Designing a nanobody against a DUF2267 protein

A tryptophan sits on a helix near the start of our target, a DUF2267 domain-containing protein from Alphaproteobacteria, offering its broad ring to any binder that can reach it. The site around it mixes tyrosines, small hydrophobic side chains and a few charges.

The target sequence is: MPMPWTYRHASKEWRAILDDLKDRMDLVSDNSAYTAMDGVLQVFRRRLTAQQGLDFASVLPSVPRAVFVADWRLAQPPMPFEDRGALVQEVKKIRQHHNLTPDNAIEATAWSLRRYIDRNDFERVLSRLPEGSVAFWHVDVTDPAEIARRIF

The starting nanobody is: QVQLVESGGGLAKPGGSLRLSCVATGTISKLNIRGWYRQAPGKDRELVAEIASGGFTKYADSVKGRFTISRDDAKNAVYLQMSDLKSEDTAVYYCNILQLVLIGGEWELHVYWGQGTRVTVSS

Modelled complex:
Amino acid sequence: MPMPWTYRHASKEWRAILDDLKDRMDLVSDNSAYTAMDGVLQVFRRRLTAQQGLDFASVLPSVPRAVFVADWRLAQPPMPFEDRGALVQEVKKIRQHHNLTPDNAIEATAWSLRRYIDRNDFERVLSRLPEGSVAFWHVDVTDPAEIARRIF
Amino acid sequence: QVQLVESGGGLAKPGGSLRLSCVATGTISKLNIRGWYRQAPGKDRELVAEIASGGFTKYADSVKGRFTISRDDAKNAVYLQMSDLKSEDTAVYYCNILQLVLIGGEWELHVYWGQGTRVTVSS
């Protein structure tokens, strides 16, 4: 029985995302990278209404999307954005007892995920989200190819 | 071990309706995506609809407004309500579940497929 195309594609994509996260975060374990990414997604999610969160989720790869919407609790009202340093500290507090979240967690997550998201779709969605959303997912690169979408 | 059992396929006339059901045996992690895919003769398998553990849904453009996916976590089930059926909806429909599992400190993606259920739409 041939492995369904969808299974093969999703498994390769998720493995690649984890490897990119570990590489950029300088982490050695899948669980540490996963936990940092989960924390980043939770912090961002707190700034969104339900509809905004669904719009954002629509452009994510399948596995990060499942992580983003899992156990989702809406903030009422949505939390305001803060500077990058404060946002990173918020990420660290989510898992303070069970992980080593790096200082570059938000940047590394943005760097990794952008490589698996259609650039035009991502930019279009972010432009419709609250002020601060574009900056949250911004990655400074000298070579745009670094965050170009990977083909599987 | 997760096994998927599909039901609800069959014959329909254009404009008609069918409801597909898929029930999983075994344990499903809380981080999962359930979906329906289809494969028409001579074509690749394509996504029809999916629903993530948080309830987020995604549909192929060809079925938006006509098909509705839903899930019942207590029954380990996923459903596809198909309405306003068209001849191009004729295919074998497959249920699937993708789940994240932590094994030995490593996250693994485990994927399960049903056997398929045939849907035929003809005048």

Numbering runs sequentially along each chain, without an antibody scheme. All structures and outcomes here come from computer prediction, and none is measured in an assay.

Initially, the nanobody's CDR3 loop covers that tryptophan, W14, along with target Y7, Y34 and V63. CDR2 lies against target R65 and V69, while CDR1 reaches target Y34, A66 and D71. Each round makes changes to the baseline, the best nanobody so far.

What does L31V/F56L/L100H/G105S do? Binder L31 rests on target Y34, F56 covers a patch including target L54 and R65, L100 meets target W14 and V63, and G105 grazes target D30 and N31. The result is a predicted loss, with no reliable binding pose. Polar histidine may suit the hydrophobic surface poorly, but its effect cannot be separated from the rest.

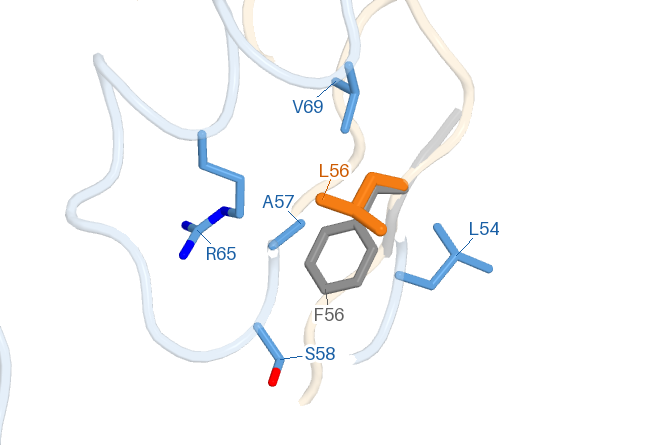
F56L is overlaid on the baseline pose, with the old side chain gray, the new one orange, and target L54, A57, S58, R65 and V69 blue. Each close-up shows one of several predicted models, with close polar atoms joined by dashes; the text counts only contacts that most of the models share.

How about L31W/G54L/G105L/V111L? Binder L31 and V111 contact target Y34 and Y7 respectively, while the glycines only brush the target. This variant comes out behind in the prediction and cannot be placed with confidence. Every change adds bulk, so crowding is one possible cause.

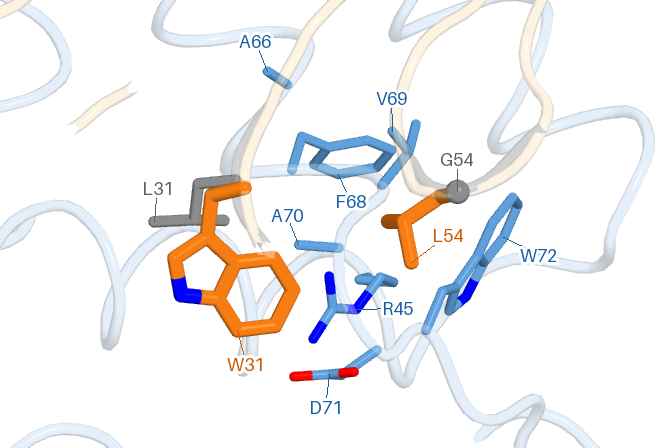
L31W/G54L is laid onto the baseline pose near target A66, V69, D71 and W72.

What happens with L31I/A52L/S53A/W107M? Binder L31 leans on target Y34, and A52 and S53 in CDR2 hardly reach target A66. In CDR3, W107 lies against target D30 and Y34 and hydrogen bonds to N31. The predicted gain is large, and this becomes the baseline.

Binder I31 now meets target A66 and V67, L52 covers target R65, A66 and V69, and A53 touches target V69. M107 retains the contacts with target D30 and Y34 and makes hydrogen bonds involving backbone to W14 and D30. Better filling of the space along the target helix plausibly helps, though no single change can take the credit.

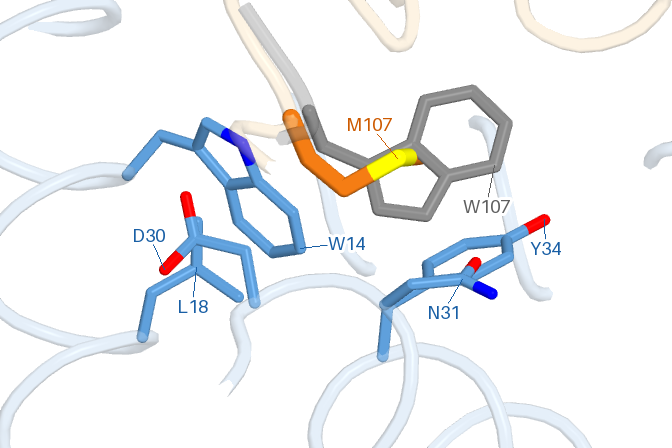
W107M is shown with target W14, L18, D30, N31 and Y34.

Where does L52Q/F56Q/L102N/V111W lead? Binder L52 and F56 both contact target R65 and its neighbors, L102 touches target N31, and V111 sits against target M3 and Y7. The set is predicted to be very damaging, and no dependable pose emerges. Trading hydrophobic side chains for amides probably sacrifices packing, and the tryptophan may be too large.

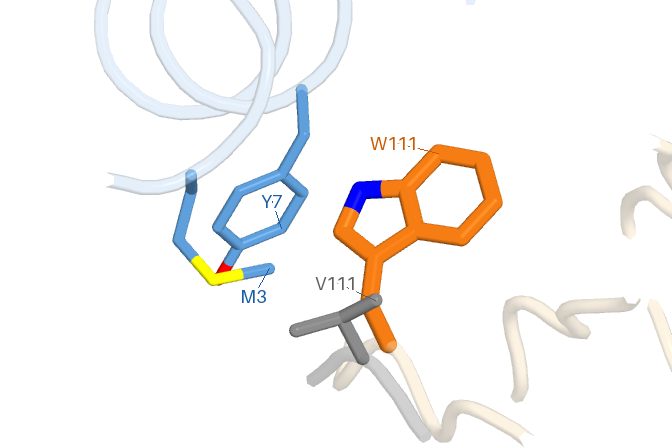
V111W is superimposed on the baseline pose beside target M3 and Y7.

What about K30R/V111I? K30 in CDR1 forms a salt bridge with target D71, and V111 contacts target M3 and Y7. The pair comes out ahead in the prediction and is carried forward.

Binder R30 bridges to both D38 and D71 of the target, hydrogen bonds to Y34 and lies against A70. Arginine's broad charged tip can serve several partners at once, which may explain the gain. I111 keeps valine's partners, but its extra carbon could also contribute.

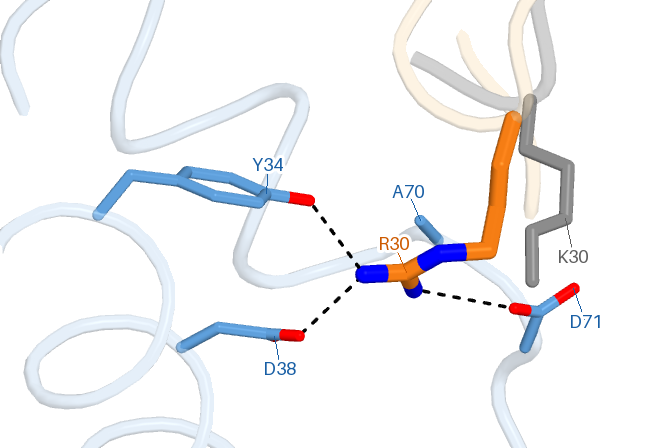
K30R appears among target Y34, D38, A70 and D71.

How does G54L/G55R/L109A/I111L fare? The CDR2 glycines make little or no contact. Binder L109 nestles among target Y7, A10, S11 and V63, with a backbone hydrogen bond to Y7, and I111 meets target M3 and Y7. These changes are expected to hurt badly.

The new leucine at 54 reaches target W72, but A109 trades leucine's contacts for target W14 and a backbone bond to S11. L111 loses target M3, and R30 lets go of target Y34, D38 and A70. Shrinking the well-surrounded side chain at 109 is a likely contributor.

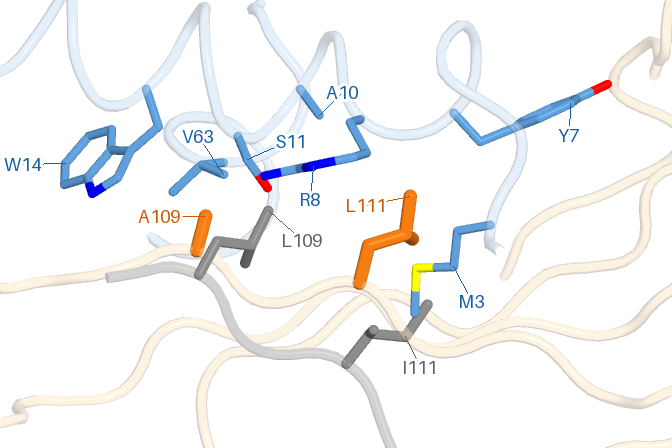
L109A/I111L is shown with target M3, Y7, A10, S11, W14 and V63.

What follows from N32T/I33F/G54D/G105P? I33 in CDR1 rests on target S62 and A66, while the other three residues skim the surface. A large predicted loss follows, without a trustworthy pose to explain it. Replacing flexible glycines, particularly with proline, might distort the loops.

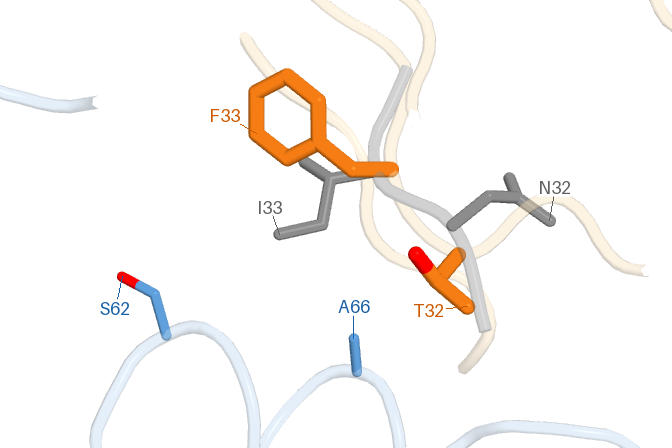
N32T/I33F is overlaid on the baseline pose next to target S62 and A66.

And L52A/G54R/L100Y/I111T? Binder L52 covers target R65, A66 and V69, L100 contacts target W14, Y34 and V63, and I111 meets target M3 and Y7. G54 is scarcely involved. The variant falls far behind in the prediction, and its placement is uncertain. Alanine and threonine offer less hydrophobic surface, while tyrosine may not fit where leucine does.

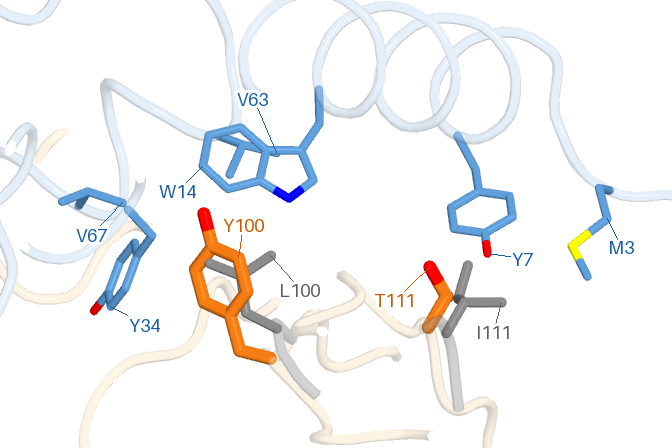
L100Y/I111T is laid onto the baseline pose with target M3, Y7, W14, Y34 and V63.

What is the effect of L52I/G54T? Binder L52 lies across target R65, A66 and V69, and G54 just brushes target L54. The pair is predicted to be strongly damaging. The pose shifts, I52 loses target V69, T54 finds no steady partner, and R30 parts from target Y34, D38 and A70. Both new side chains branch next to the backbone, which this loop may accommodate poorly.

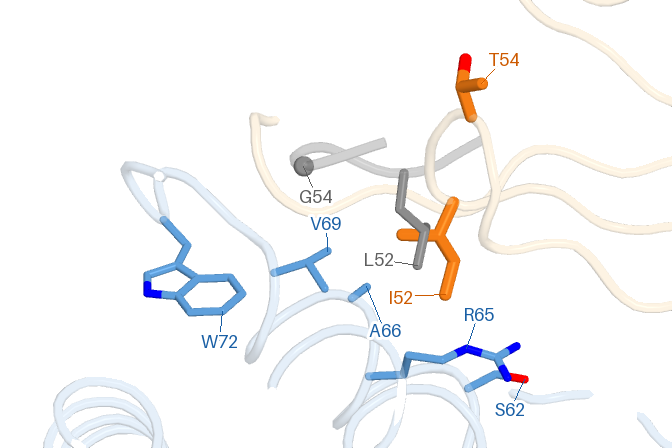
L52I/G54T appears with target S62, R65, A66, V69 and W72.

What does M107W/I111V bring? Binder M107 contacts target W14, D30, N31 and Y34, and I111 touches target M3 and Y7. Restoring these two starting residues gives a large predicted loss and no reliable pose. Valine at 111 already appears alongside M107 in an earlier baseline, so suspicion falls more on the rigid tryptophan, although this round does not isolate it.

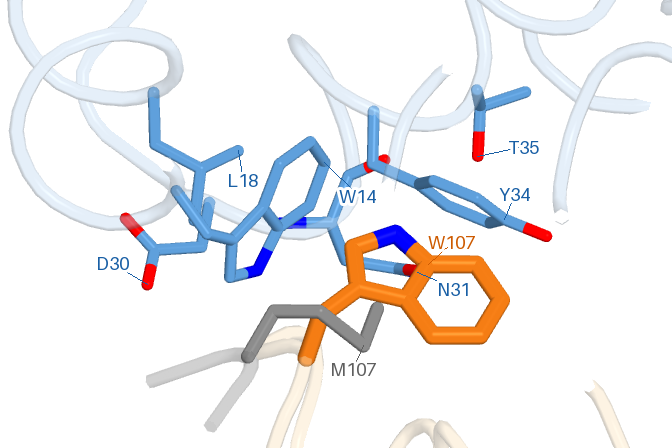
M107W is superimposed on the baseline pose among target W14, L18, D30, N31 and Y34.

How does the interface respond to R30F/I33N/F56L/L109V? Binder R30 pairs with target D38 and D71, I33 meets target S62 and A66, F56 covers target A57, S58 and R65, and L109 sits by target Y7 and V63. The combination is expected to hurt greatly, and the pose is unresolved. Phenylalanine cannot form arginine's salt bridges, which is one plausible cost among several.

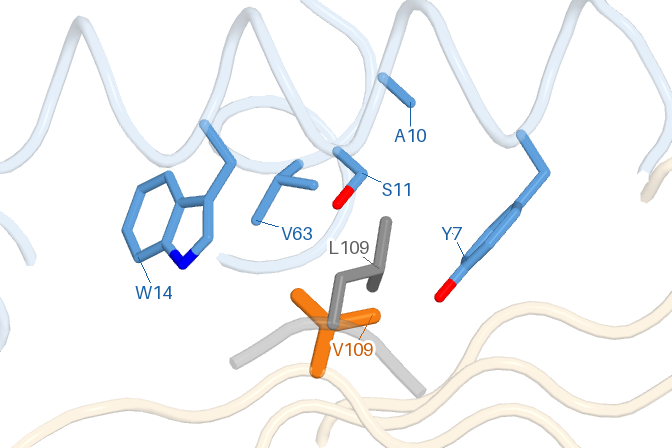
L109V is overlaid on the baseline pose near target Y7, A10, S11, W14 and V63.

What comes of G54F/F56D/H110M/I111W? Binder F56 rests on target A57, S58 and R65, and I111 on target M3 and Y7, while G54 and H110 make only glancing contact. This design lands far behind in the prediction, with no convincing placement. Aspartate may be a poor replacement for hydrophobic packing even near an arginine, and tryptophan at 111 may again be oversized.

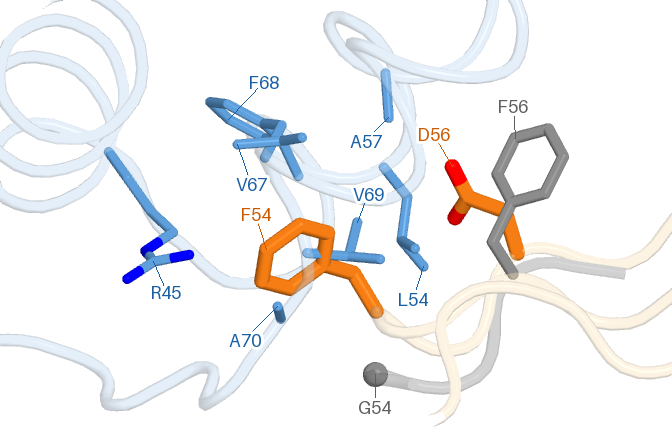
G54F/F56D is laid onto the baseline pose beside target L54, A57, F68 and V69.

Where does I31N/L100V/G105S/I111F end up? Binder I31 touches target Y34, A66 and V67, L100 spans target W14, Y34 and V63, G105 grazes target D30, and I111 meets target M3 and Y7. The predicted loss is large.

Binder N31 gains a hydrogen bond to target Y34, S105 bonds backbone to backbone with target D30, and F111 keeps isoleucine's partners. However, V100 reaches only target W14, and R30 loses its own bond to target Y34. The new hydrogen bonds apparently do not repay what is lost.

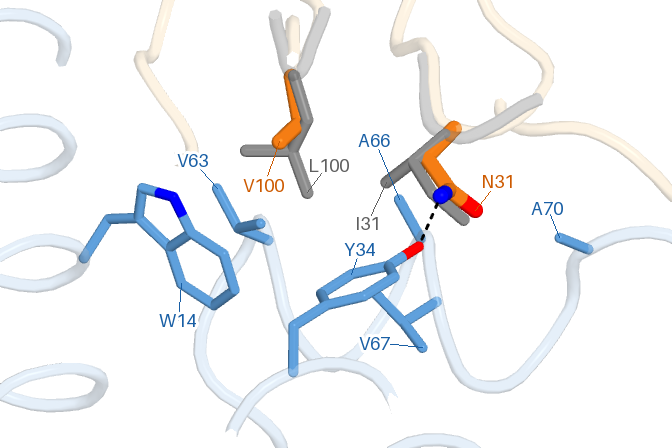
I31N/L100V is shown with target W14, Y34, V63, A66 and V67.

What about G54M/F56L/G105S/E106S? Binder F56 contacts target A57, S58 and R65, G54 brushes target L54, and G105 and E106 hover at the edge of target D30. The set is predicted to be advantageous and becomes the baseline.

Binder M54 reaches target V69 and W72, L56 fits against target L54, A57 and R65, and S105 bonds to the backbone of target D30. Removing glutamate may also ease repulsion from that aspartate. F56L and G105S both occur in earlier losing sets, a reminder that a group's outcome need not apply to each member.

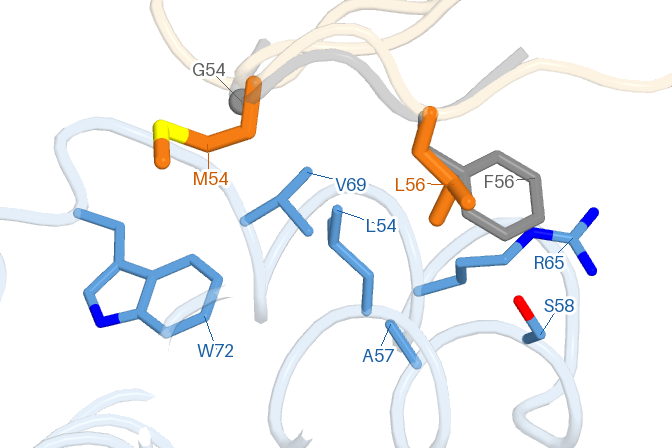
G54M/F56L appears with target L54, A57, S58, R65, V69 and W72.

How does I33F/L109I compare? Binder I33 now touches target A66, while L109 contacts target Y7, A10, S11 and V63. The pair comes out behind in the prediction. F33 adds target S62 and V63, and I109 adds target W14, but S105 loses its bond to target D30 and M107 leaves target N31. The new packing may nudge the CDR3 tip out of place.

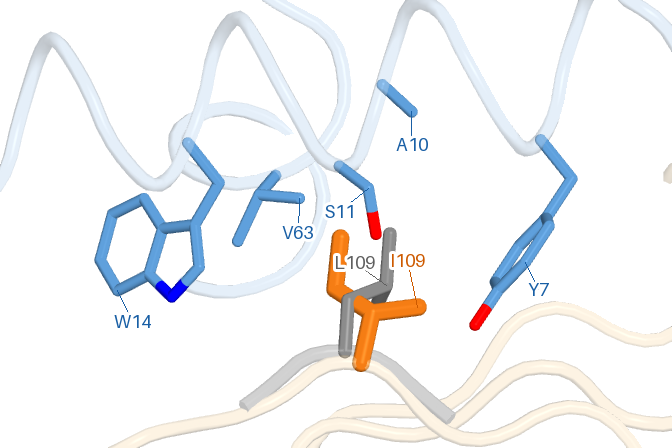
L109I, from the I33F variant, is shown with target Y7, A10, S11, W14 and V63.

And I33T/L109I, starting from those same contacts with target A66 and the Y7 patch? Here the predicted loss is large. T33 hardly reaches target A66, I109 touches only target W14 and V63, and framework Y37 loses its hydrogen bond to target T6. Since this variant and the previous one differ only at 33, threonine fares worse there than phenylalanine alongside I109, perhaps because it is smaller and more polar.

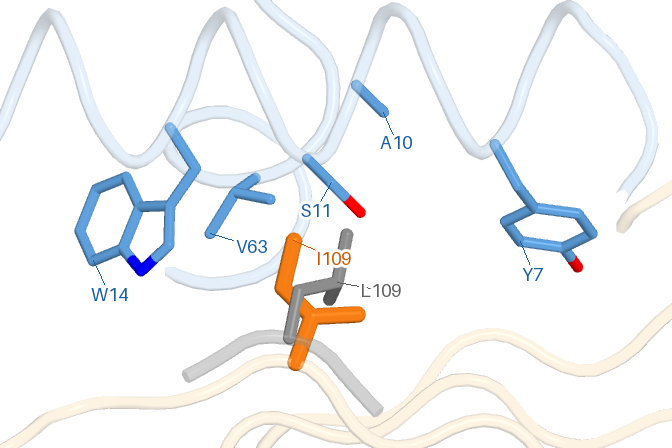
L109I, from the I33T variant, is shown with target Y7, A10, S11, W14 and V63.

What does L98P/I111Y do at the base of CDR3? Both old residues lean on target Y7, and I111 also meets target M3. The pair is predicted to be severely damaging. The nanobody adopts a different pose, with P98 faintly touching target D83 and Y111 lacking a steady partner. Proline may disrupt the strand that supports the loop.

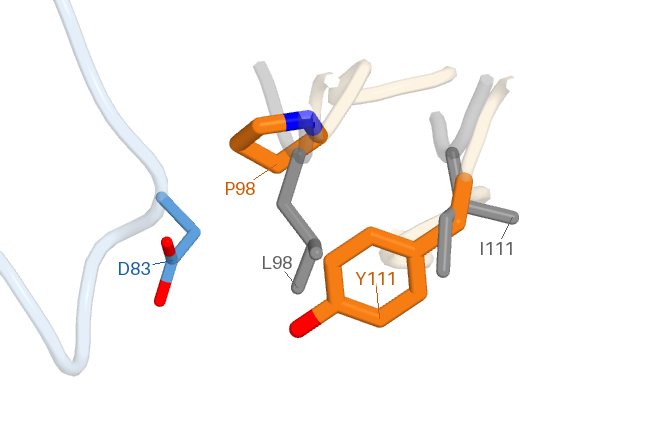
L98P/I111Y is shown near target D83, with the old binder laid onto the new pose.

What happens with I33L/L98I/S106E/L109F? Binder I33 contacts target A66, L98 and L109 both meet target Y7, and S106 skims target D30. The changes are expected to hurt considerably, and no credible pose results. Phenylalanine might crowd the space at 109, while glutamate returns a negative charge near target D30.

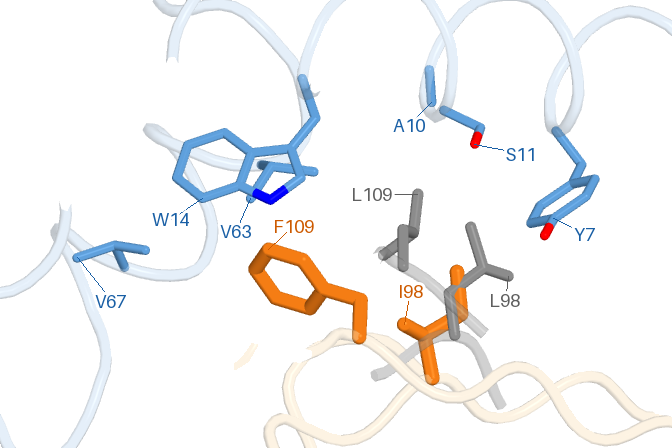
L98I/L109F is overlaid on the baseline pose with target Y7, A10, S11, W14, V63 and V67.

The best design overall carries K30R/L31I/A52L/S53A/G54M/F56L/G105S/E106S/W107M/V111I. It comes out far ahead of the start in the prediction, with a confidently modelled interface.

Its sequence is: QVQLVESGGGLAKPGGSLRLSCVATGTISRINIRGWYRQAPGKDRELVAEILAMGLTKYADSVKGRFTISRDDAKNAVYLQMSDLKSEDTAVYYCNILQLVLIGSSMELHIYWGQGTRVTVSS

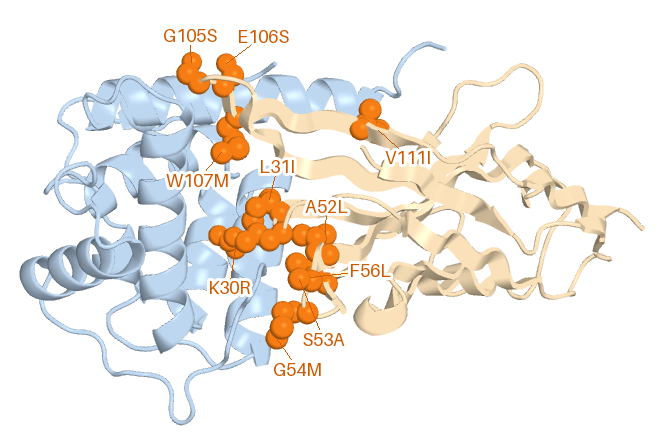
The final complex shows the target in pale blue and the binder in pale orange, with side chains that differ from the start as orange spheres.

So what does this target want from a binder? The predictions favor a largely aliphatic surface. In CDR3, that means leucine at 100 against target W14, Y34 and V63, with L98, L109 and I111 around target Y7. Binder I31, I33, L52 and A53 line the target helix around A66 and V69, while M54 and L56 extend the cover to target W72 and A57.

The favored polar contacts are specific. Arginine at binder position 30 serves target D38, D71 and Y34, binder E50 pairs with target R65, and framework Y37 bonds to target T6. Near target D30, the predictions prefer an uncharged loop tip with serines at 105 and 106 and a flexible methionine at 107.

Because the changes come in groups, the cautions are inferences. The predictions argue against shrinking the leucines at 100 and 109, putting polar side chains at 31, 33, 52 or 56, placing large rings at 111, or introducing proline into CDR3. Even swaps between leucine and isoleucine deserve care, since the predictions seem to favor a particular side-chain shape as well as hydrophobicity.